A lysine beside a patch of valines and leucine marks this site on immediate-early protein ICP-18 of Frog virus 3, offering a binder both a charged tip and a long hydrocarbon stem. All structures and outcomes here come from computational prediction, and none has been tested at the bench.

Target sequence: MRMIQAYLCDSVSGEPYTCKGDLCEIPFNRNFTIDLVNLSVSTEFQVKITMTPHHDLGTFVVEPKNVFSIKRAVKGDAAFKVERAAGWLPDTPQVLTLFVYERLNPVEWHSECMYENLETDGGTVIVPGEATGQRFGTATEVPTMFLFKRMFVVKGV

Starting minibinder, 81 residues: MKKKFKIYLFFEPDKKDKNGKPYVRVYININGKKPKTVDVPEEKFEEFAKELAKKTGAIIFIFRLSKSDDDYFVLFKVLKQ

Modelled complex:
Amino acid sequence: MRMIQAYLCDSVSGEPYTCKGDLCEIPFNRNFTIDLVNLSVSTEFQVKITMTPHHDLGTFVVEPKNVFSIKRAVKGDAAFKVERAAGWLPDTPQVLTLFVYERLNPVEWHSECMYENLETDGGTVIVPGEATGQRFGTATEVPTMFLFKRMFVVKGV
Amino acid sequence: MKKKFKIYLFFEPDKKDKNGKPYVRVYININGKKPKTVDVPEEKFEEFAKELAKKTGAIIFIFRLSKSDDDYFVLFKVLKQ
């Protein structure tokens, strides 16, 4: 069981979208956030997030008993928003991939996992939305252990 | 209407005081920073959360802390006033 949970949330209401398995249907022209919830009493998690076609959104640290609501990629200031693709492009969903790591005591040894990037083209795109004003700090680099990968297949509705 | 902000409550379940009376340890998180801790009798926890929502005007998100890897609940409750 995973003590770190992730949700795609409506930026207006703050409430999470219900997903069927990995498929999350998000209304077009709505800003959304990626909310990371750490339900552990003591474990810090580190989450790398990518979006197809393999855009690195950043790496985020979530402290125990805390929520990190990611309103934008580390680079840029625009919110996440789902738009219709132009023209007659295939209706291929965008994929958000979360790589979840446990942050370890600096004196422990561990191996890091390899990652593979995937490229897709589709009729649903995640585009820059309105400016968020969200600011990010830096986190101390520590040893990590890969735990699991979570995928959201995002489709506009 | 006043600007709304979010408060995250994380609670540890299944705690008992020295007399065996159940209570919850509540971690109150505002702005995603270090939580403030308070112990609340279990039977009064819902009232505590509702009072907090009323006093602050915030949207209260309530999460149960995981006791083990078998816990599935992610978002316990949302309170609005």
């Amino acid at each position: 069981m995973r003590m770190i949970q992730a949700y795609l949330c409506d930026s207006v209401s703050g409430e999470p979208y219900t997903c069927k398995g990995d498929l999350c249907e998000i209304p077009f022209n709505r800003n959304f956030t990626i909310d990371l919830v750490n339900l552990s009493v003591s474990t810090e998690f580190q989450v790398k997030i990518t979006m197809t076609p393999h855009h690195d959104l950043g790496t985020f640290v979530v402290e125990p008993k805390n929520v990190f609501s990611i309103k934008r990629a580390v680079k840029g200031d625009a919110a996440f928003k789902v738009e219709r693709a132009a023209g007659w492009l295939p209706d291929t969903p965008q994929v958000l991939t979360l790589f979840v790591y446990e942050r370890l005591n600096p004196v422990e040894w561990h191996s890091e996992c390899m990652y593979e990037n995937l490229e897709t083209d589709g009729g649903t795109v995640i585009v820059p939305g309105e400016a968020t004003g969200q600011r990010f700090g830096t986190a101390t680099e520590v040893p990590t252990m890969f735990l699991f990968k979570r995928m959201f297949v995002v489709k506009g509705v | 209407m006043k600007k709304k902000f979010k408060i995250y409550l994380f609670f540890e379940p299944d705690k008992k005081d020295k007399n065996g009376k159940p209570y919850v340890r509540v971690y109150i998180n505002i702005n995603g920073k270090k939580p403030k801790t308070v112990d609340v009798p279990e039977e009064k926890f819902e009232e505590f959360a509702k009072e907090l929502a009323k006093k602050t005007g915030a949207i209260i998100f309530i999460f149960r802390l995981s006791k083990s890897d078998d816990d599935y609940f992610v978002l316990f409750k949302v309170l609005k006033q």

That lysine is target Lys65. In the starting design, the first baseline, binder Phe10, Tyr27 and Leu65 rest against it, while binder Tyr8 covers target Val67 and binder Phe63 covers target Val37 and Leu39. Substitutions always refer to the binder.

Design 1 makes Lys3→Glu and Pro35→Lys, and predicted affinity is about unchanged. Both sit in loops. Glu3 finds a salt bridge to target Lys71 where Lys3 had no stable partner, and position 35 loses a faint touch on target Lys65. The binder also shifts and loses the bridge from its Lys80 to target Glu15, so gains and losses may cancel. The baseline stays.

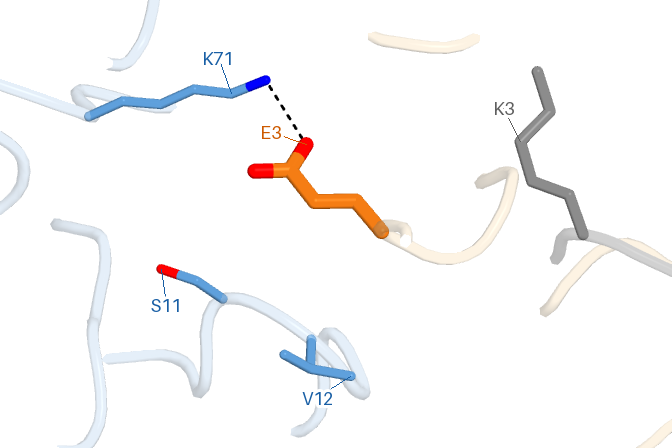
Lys3→Glu near target Ser11, Val12 and Lys71, with the old binder overlaid on the new pose, the old side chain gray, the new one orange and target residues blue. Each close-up shows one of several predicted models, with close polar atoms joined by dashes; a bond that most other predictions lack is treated as absent in the text.

Design 2 combines Phe10→Tyr, Ser68→Phe, Asp70→Phe and Tyr72→Ile, and is roughly level by the score. Phe10, on strand 1, had lain among target Val37, Leu39, Lys65, Asn66 and Val67, and Tyr72 against target Met1. The new binder cannot be placed reliably, so contacts cannot explain the tie. Nothing is kept.

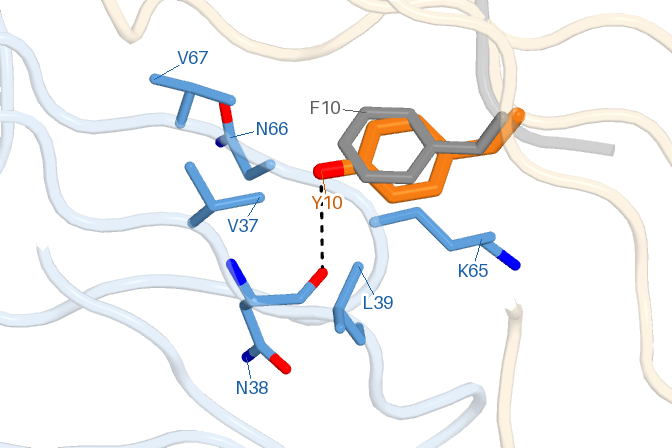
Phe10→Tyr with target Val37, Leu39, Lys65 and Val67.

Design 3, with Phe10→Leu and Asp69→Glu, outperforms the baseline in silico. Leu10 keeps only target Lys65 and Asn66 from the ring's partners, while the longer Glu69 settles against target Met3, which Asp69 only grazed. Binder Tyr8 gains a hydrogen bond to target Asp35 and packing on Val37. A smaller residue at 10 may let the strand seat better, though neither substitution is tested alone. Both carry forward.

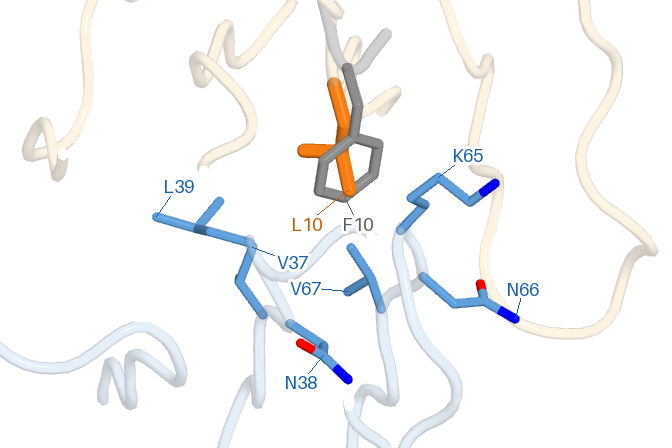
Phe10→Leu with target Leu39, Lys65, Asn66 and Val67.

Design 4 tries Lys3→Glu and Asn31→Asp, and predicted affinity holds about steady. Glu3 turns a like-charge encounter with target Lys71 into a salt bridge, and Asp31 keeps its loop's hydrogen bond to the backbone of target Ser69. The better charge match may be offset by lost packing, including binder Leu65 on target Val41. The baseline stands.

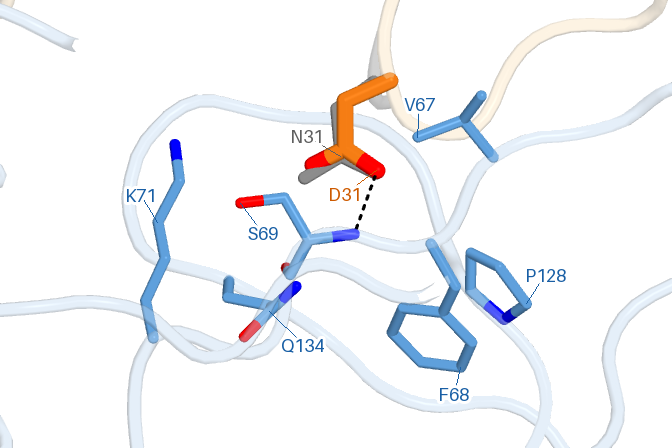
Asn31→Asp near target Val67, Ser69 and Lys71.

Design 5 brings Lys4→Arg, Lys6→Arg, Val74→Gly and Val78→Ile, and predicted affinity rises. On strand 1, Arg6 retains the salt bridge to target Asp35 and adds hydrogen bonds to target Thr33 and Ser69 and packing on Cys9, plausibly because its broad guanidinium reaches more partners than an amine. On strand 6, Ile78 newly meets target Pro16, while position 74 stays marginal. Arg4 preserves a backbone hydrogen bond to target Val12. Credit cannot be divided, and all four enter the baseline.

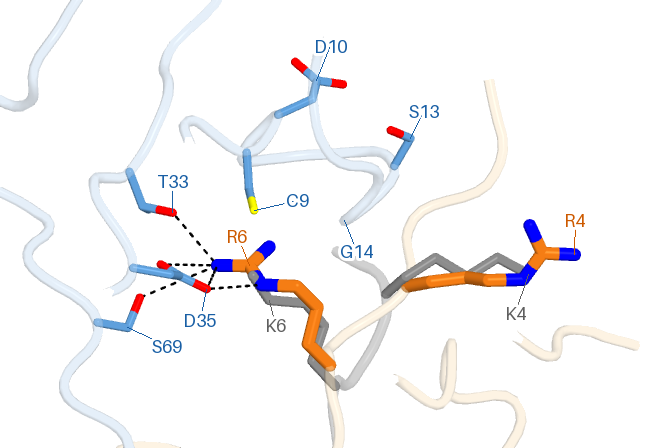
Lys6→Arg and Lys4→Arg with target Cys9, Gly14, Thr33, Asp35 and Ser69.

Design 6 makes Arg6→Gln, Asn31→Arg and Leu65→Asp, and is far inferior by the score. No dependable pose emerges, so any explanation rests on the old contacts. Gln6 lacks the charge that paired with target Asp35, Arg31 could repel target Lys71, and Asp65 puts a carboxylate where leucine lay against target Leu39 and Val41. All are dropped.

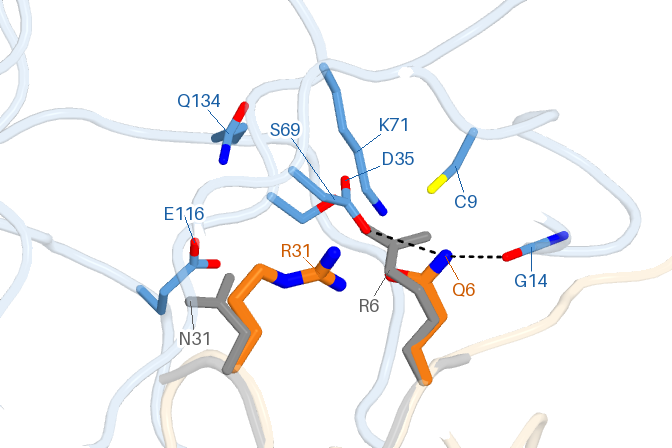
Arg6→Gln and Asn31→Arg near target Asp35, Ser69 and Lys71, with the old binder overlaid on the new pose.

Design 7 carries Tyr8→Phe, Asn31→Glu, Ser68→Asn and Asp70→Lys, and predicted affinity is lower. Phe8, on strand 1, stays on target Val67 but loses the hydroxyl's bond to target Asp35 and the packing on Asp35 and Val37. Glu31 trades the hydrogen bond to target Ser69 for a salt bridge with Lys71. Positions 68 and 70 remain peripheral. The contacts single out no cause, and the baseline stays.

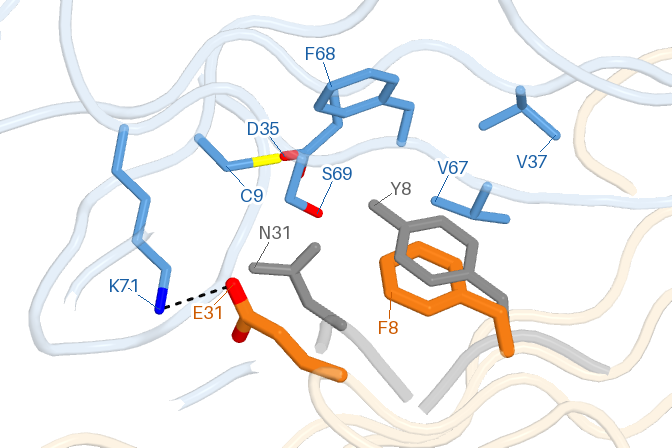
Tyr8→Phe and Asn31→Glu with target Asp35, Val67, Ser69 and Lys71.

Design 8 carries Tyr8→Phe, Asn31→Asp and Ile59→Leu, and predicted affinity is higher. Phe8 again keeps only target Val67, and Asp31 likewise exchanges target Ser69 for Lys71. Leu59, on strand 5, covers target Gly14 and Glu15 as isoleucine did. The shorter acid or the leucine's shape may fit better, but such similar contacts do not explain the contrast with design 7. This becomes the baseline.

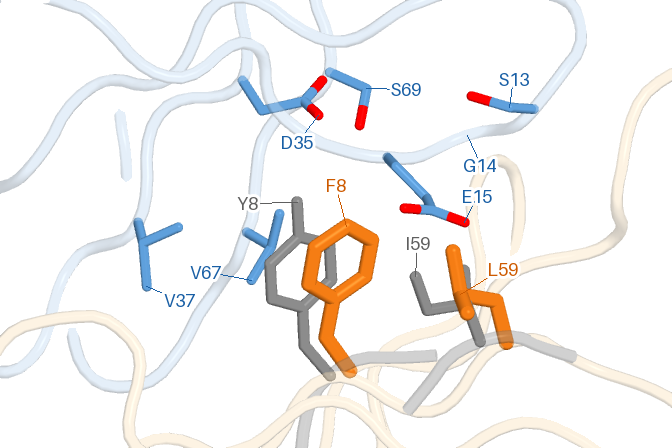
Tyr8→Phe and Ile59→Leu with target Gly14, Glu15, Asp35 and Val67.

Design 9, with Tyr27→Glu, Asp71→Trp and Phe73→Met, underperforms by a wide margin in silico. Tyr27, on strand 3, had leaned on target Lys65, the backbone of Phe73 had bonded to target Gln5, and Asp71 had no lasting partner. Removing the aromatic rings may cost packing or disturb the binder's fold, but the new placement is too uncertain to tell. None is retained.

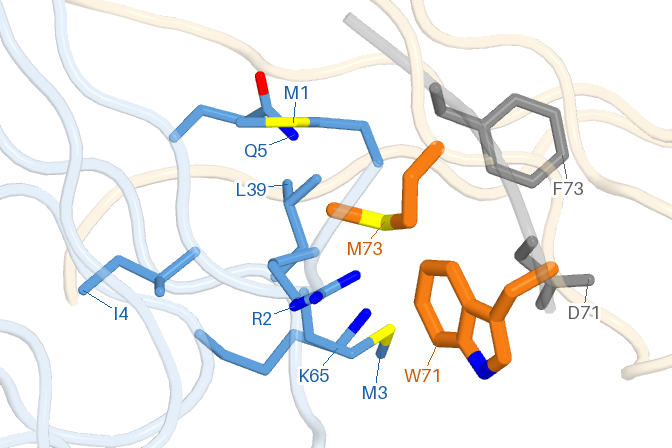
Phe73→Met and Asp71→Trp near target Met1, Met3, Gln5 and Leu39.

Design 10 introduces Leu10→Tyr, Asp31→Ser and Phe61→Trp, and predicted affinity falls sharply. Tyr10 gains target Val37 but leaves Asn66 and Val67, and Ser31 forfeits the bridge to target Lys71. Trp61, on strand 5, spreads from target Pro16 onto Tyr7, Cys9 and Gly14, yet binder Asn29 loses its hold on target Val67. The larger rings may pry that edge of the interface away. The baseline is unchanged.

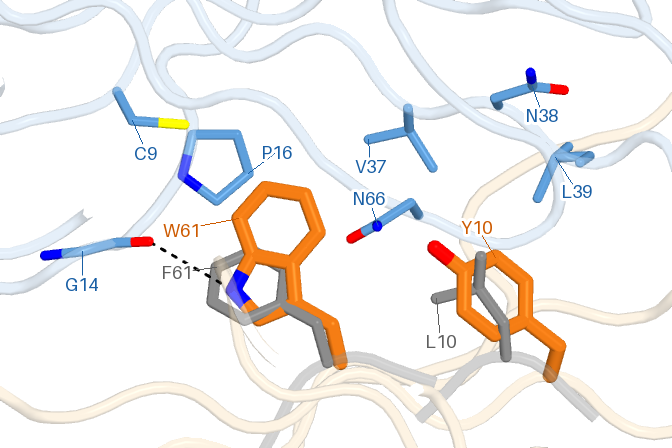
Leu10→Tyr and Phe61→Trp with target Cys9, Pro16, Val37 and Leu39.

Design 11 pairs Lys3→Glu with Lys67→Tyr and is slightly superior by the score. Position 3 moves from target Ser11 to a salt bridge with Lys71. Tyr67 lies against target Val41, where the loop's lysine only brushed target Met3. Earlier designs containing Glu3 were neutral, which hints at a role for the tyrosine without isolating it. Both are kept.

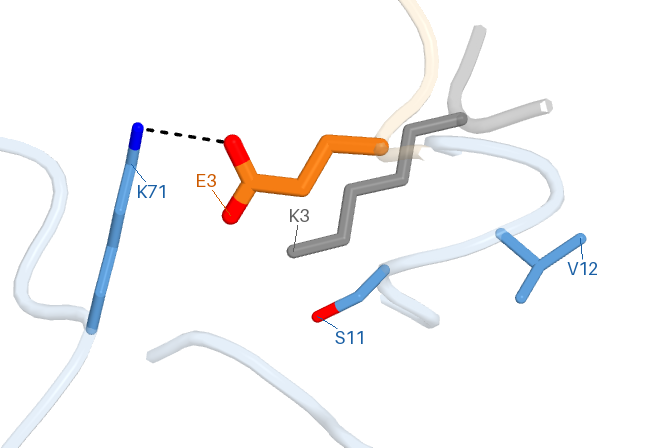
Lys3→Glu with target Ser11, Val12 and Lys71.

Design 12 makes Arg4→His alone, which is expected to hurt. The loop's backbone hydrogen bond moves from target Ser11 to Val12, packing on target Gly14 disappears, and binder Glu3 loses its bridge to target Lys71. The long arginine may help position this whole loop, and it stays.

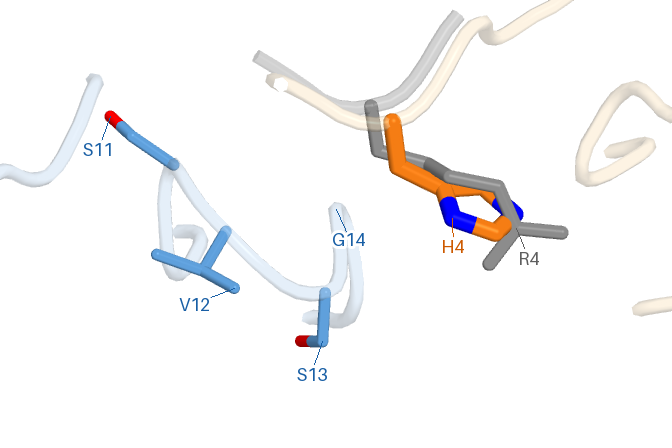
Arg4→His beside target Ser11, Val12, Ser13 and Gly14.

Design 13 combines Phe8→Met, Leu59→His and Ile78→Val, and predicted affinity is much lower. Met8 still meets target Val67. His59 hydrogen-bonds to target Glu15 but leaves Gly14, and the shorter Val78 no longer reaches target Pro16. The bridge from binder Glu3 to target Lys71 also goes. Thinner nonpolar cover over the target loop is a plausible cause, and the baseline stands.

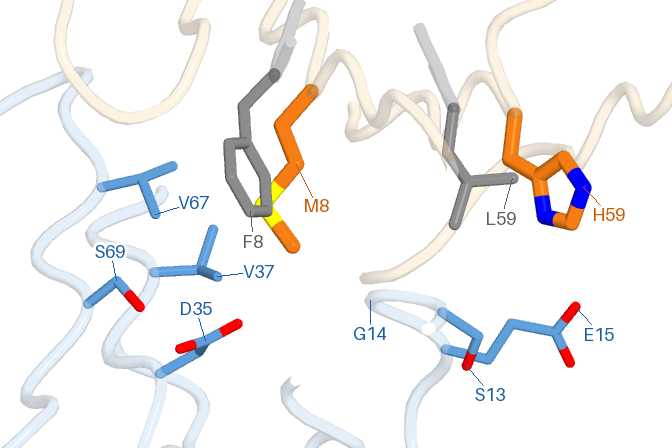
Leu59→His and Phe8→Met with target Gly14, Glu15, Val37 and Val67.

Design 14, with Arg6→Lys and Leu59→Met, underperforms in silico. Lys6 keeps arginine's contacts with target Gly14 and Asp35, and Met59 keeps leucine's with target Gly14 and Glu15, so local contacts do not explain the drop. Farther off, binder Leu10 leaves target Val67 and binder Arg4 leaves target Gly14, suggesting a subtle change in seating. Neither substitution is adopted.

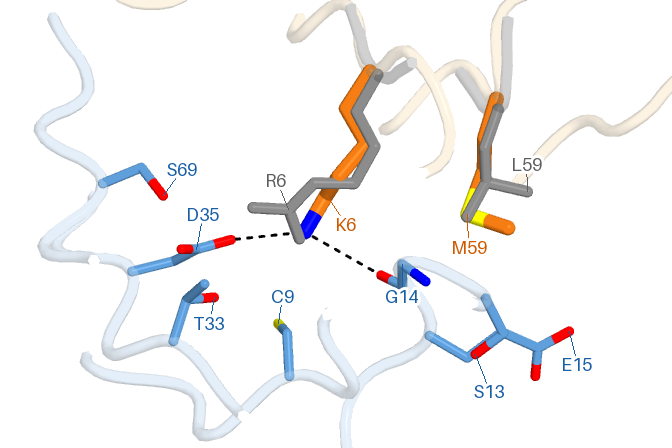
Arg6→Lys and Leu59→Met with target Gly14, Glu15, Thr33 and Asp35.

Design 15 makes Ser66→Ala alone, which is expected to help. Ala66 keeps the packing on target Met3 and the backbone pairing with target Leu39, and adds a backbone hydrogen bond to target Val41. Binder Phe73 now settles against target Arg2, Met3 and Leu39. Losing the hydroxyl probably lets the loop sit closer to this largely nonpolar surface. The substitution is kept.

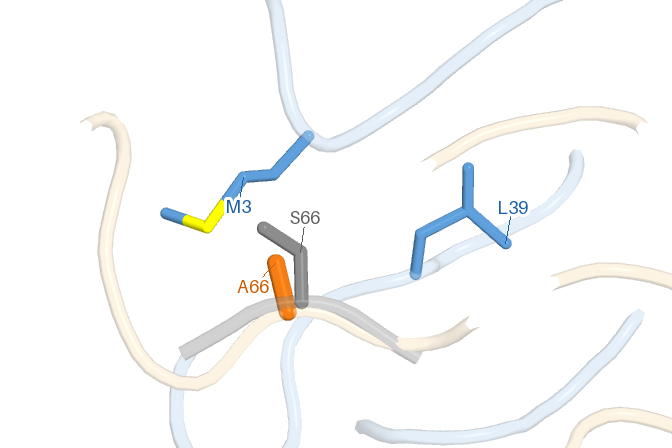
Ser66→Ala with target Met3 and Leu39.

Design 15 is the best overall, with predicted affinity far above the start. It carries Lys3→Glu, Lys4→Arg, Lys6→Arg, Tyr8→Phe, Phe10→Leu, Asn31→Asp, Ile59→Leu, Ser66→Ala, Lys67→Tyr, Asp69→Glu, Val74→Gly and Val78→Ile, and its interface is modelled with confidence.

Final sequence: MKERFRIFLLFEPDKKDKNGKPYVRVYINIDGKKPKTVDVPEEKFEEFAKELAKKTGALIFIFRLAYSEDDYFGLFKILKQ

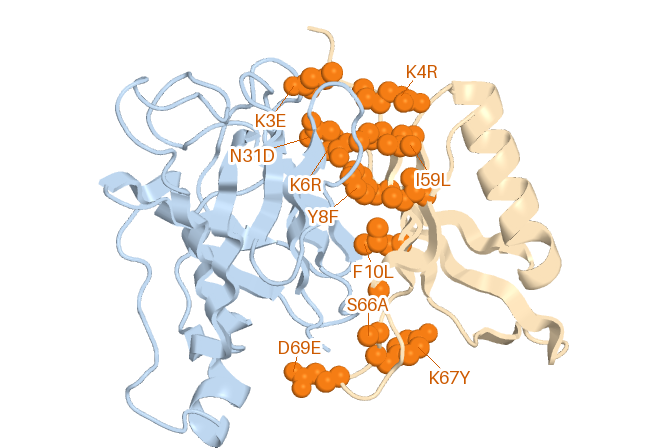
The final complex, with the target pale blue, the binder pale orange and side chains that differ from the start as orange spheres.

The predictions favor a nonpolar center, with binder Phe8, Leu10, Tyr27, Phe63 and Leu65 covering target Val37, Leu39, Lys65 and Val67. Binder Asn29 bonds to the adjoining target backbone, and binder Leu59, Phe61 and Ile78 cover the target loop from Gly14 to Pro16. Around this they favor matched charges: arginine at binder position 6 for target Asp35, acids at 3 and 31 for target Lys71, and lysine at 80 for target Glu15. The clearest evidence, from single substitutions, supports alanine over serine at 66 and arginine over histidine at 4, both where the two backbones pair.

The predictions disfavor designs that put acids at binder positions 27 or 65, replace Arg6, enlarge 10 and 61 together, or combine a polar 59 with a shorter 78, though each warning comes from grouped substitutions. A new salt bridge or a larger ring appears to count for little when contacts elsewhere are lost with it.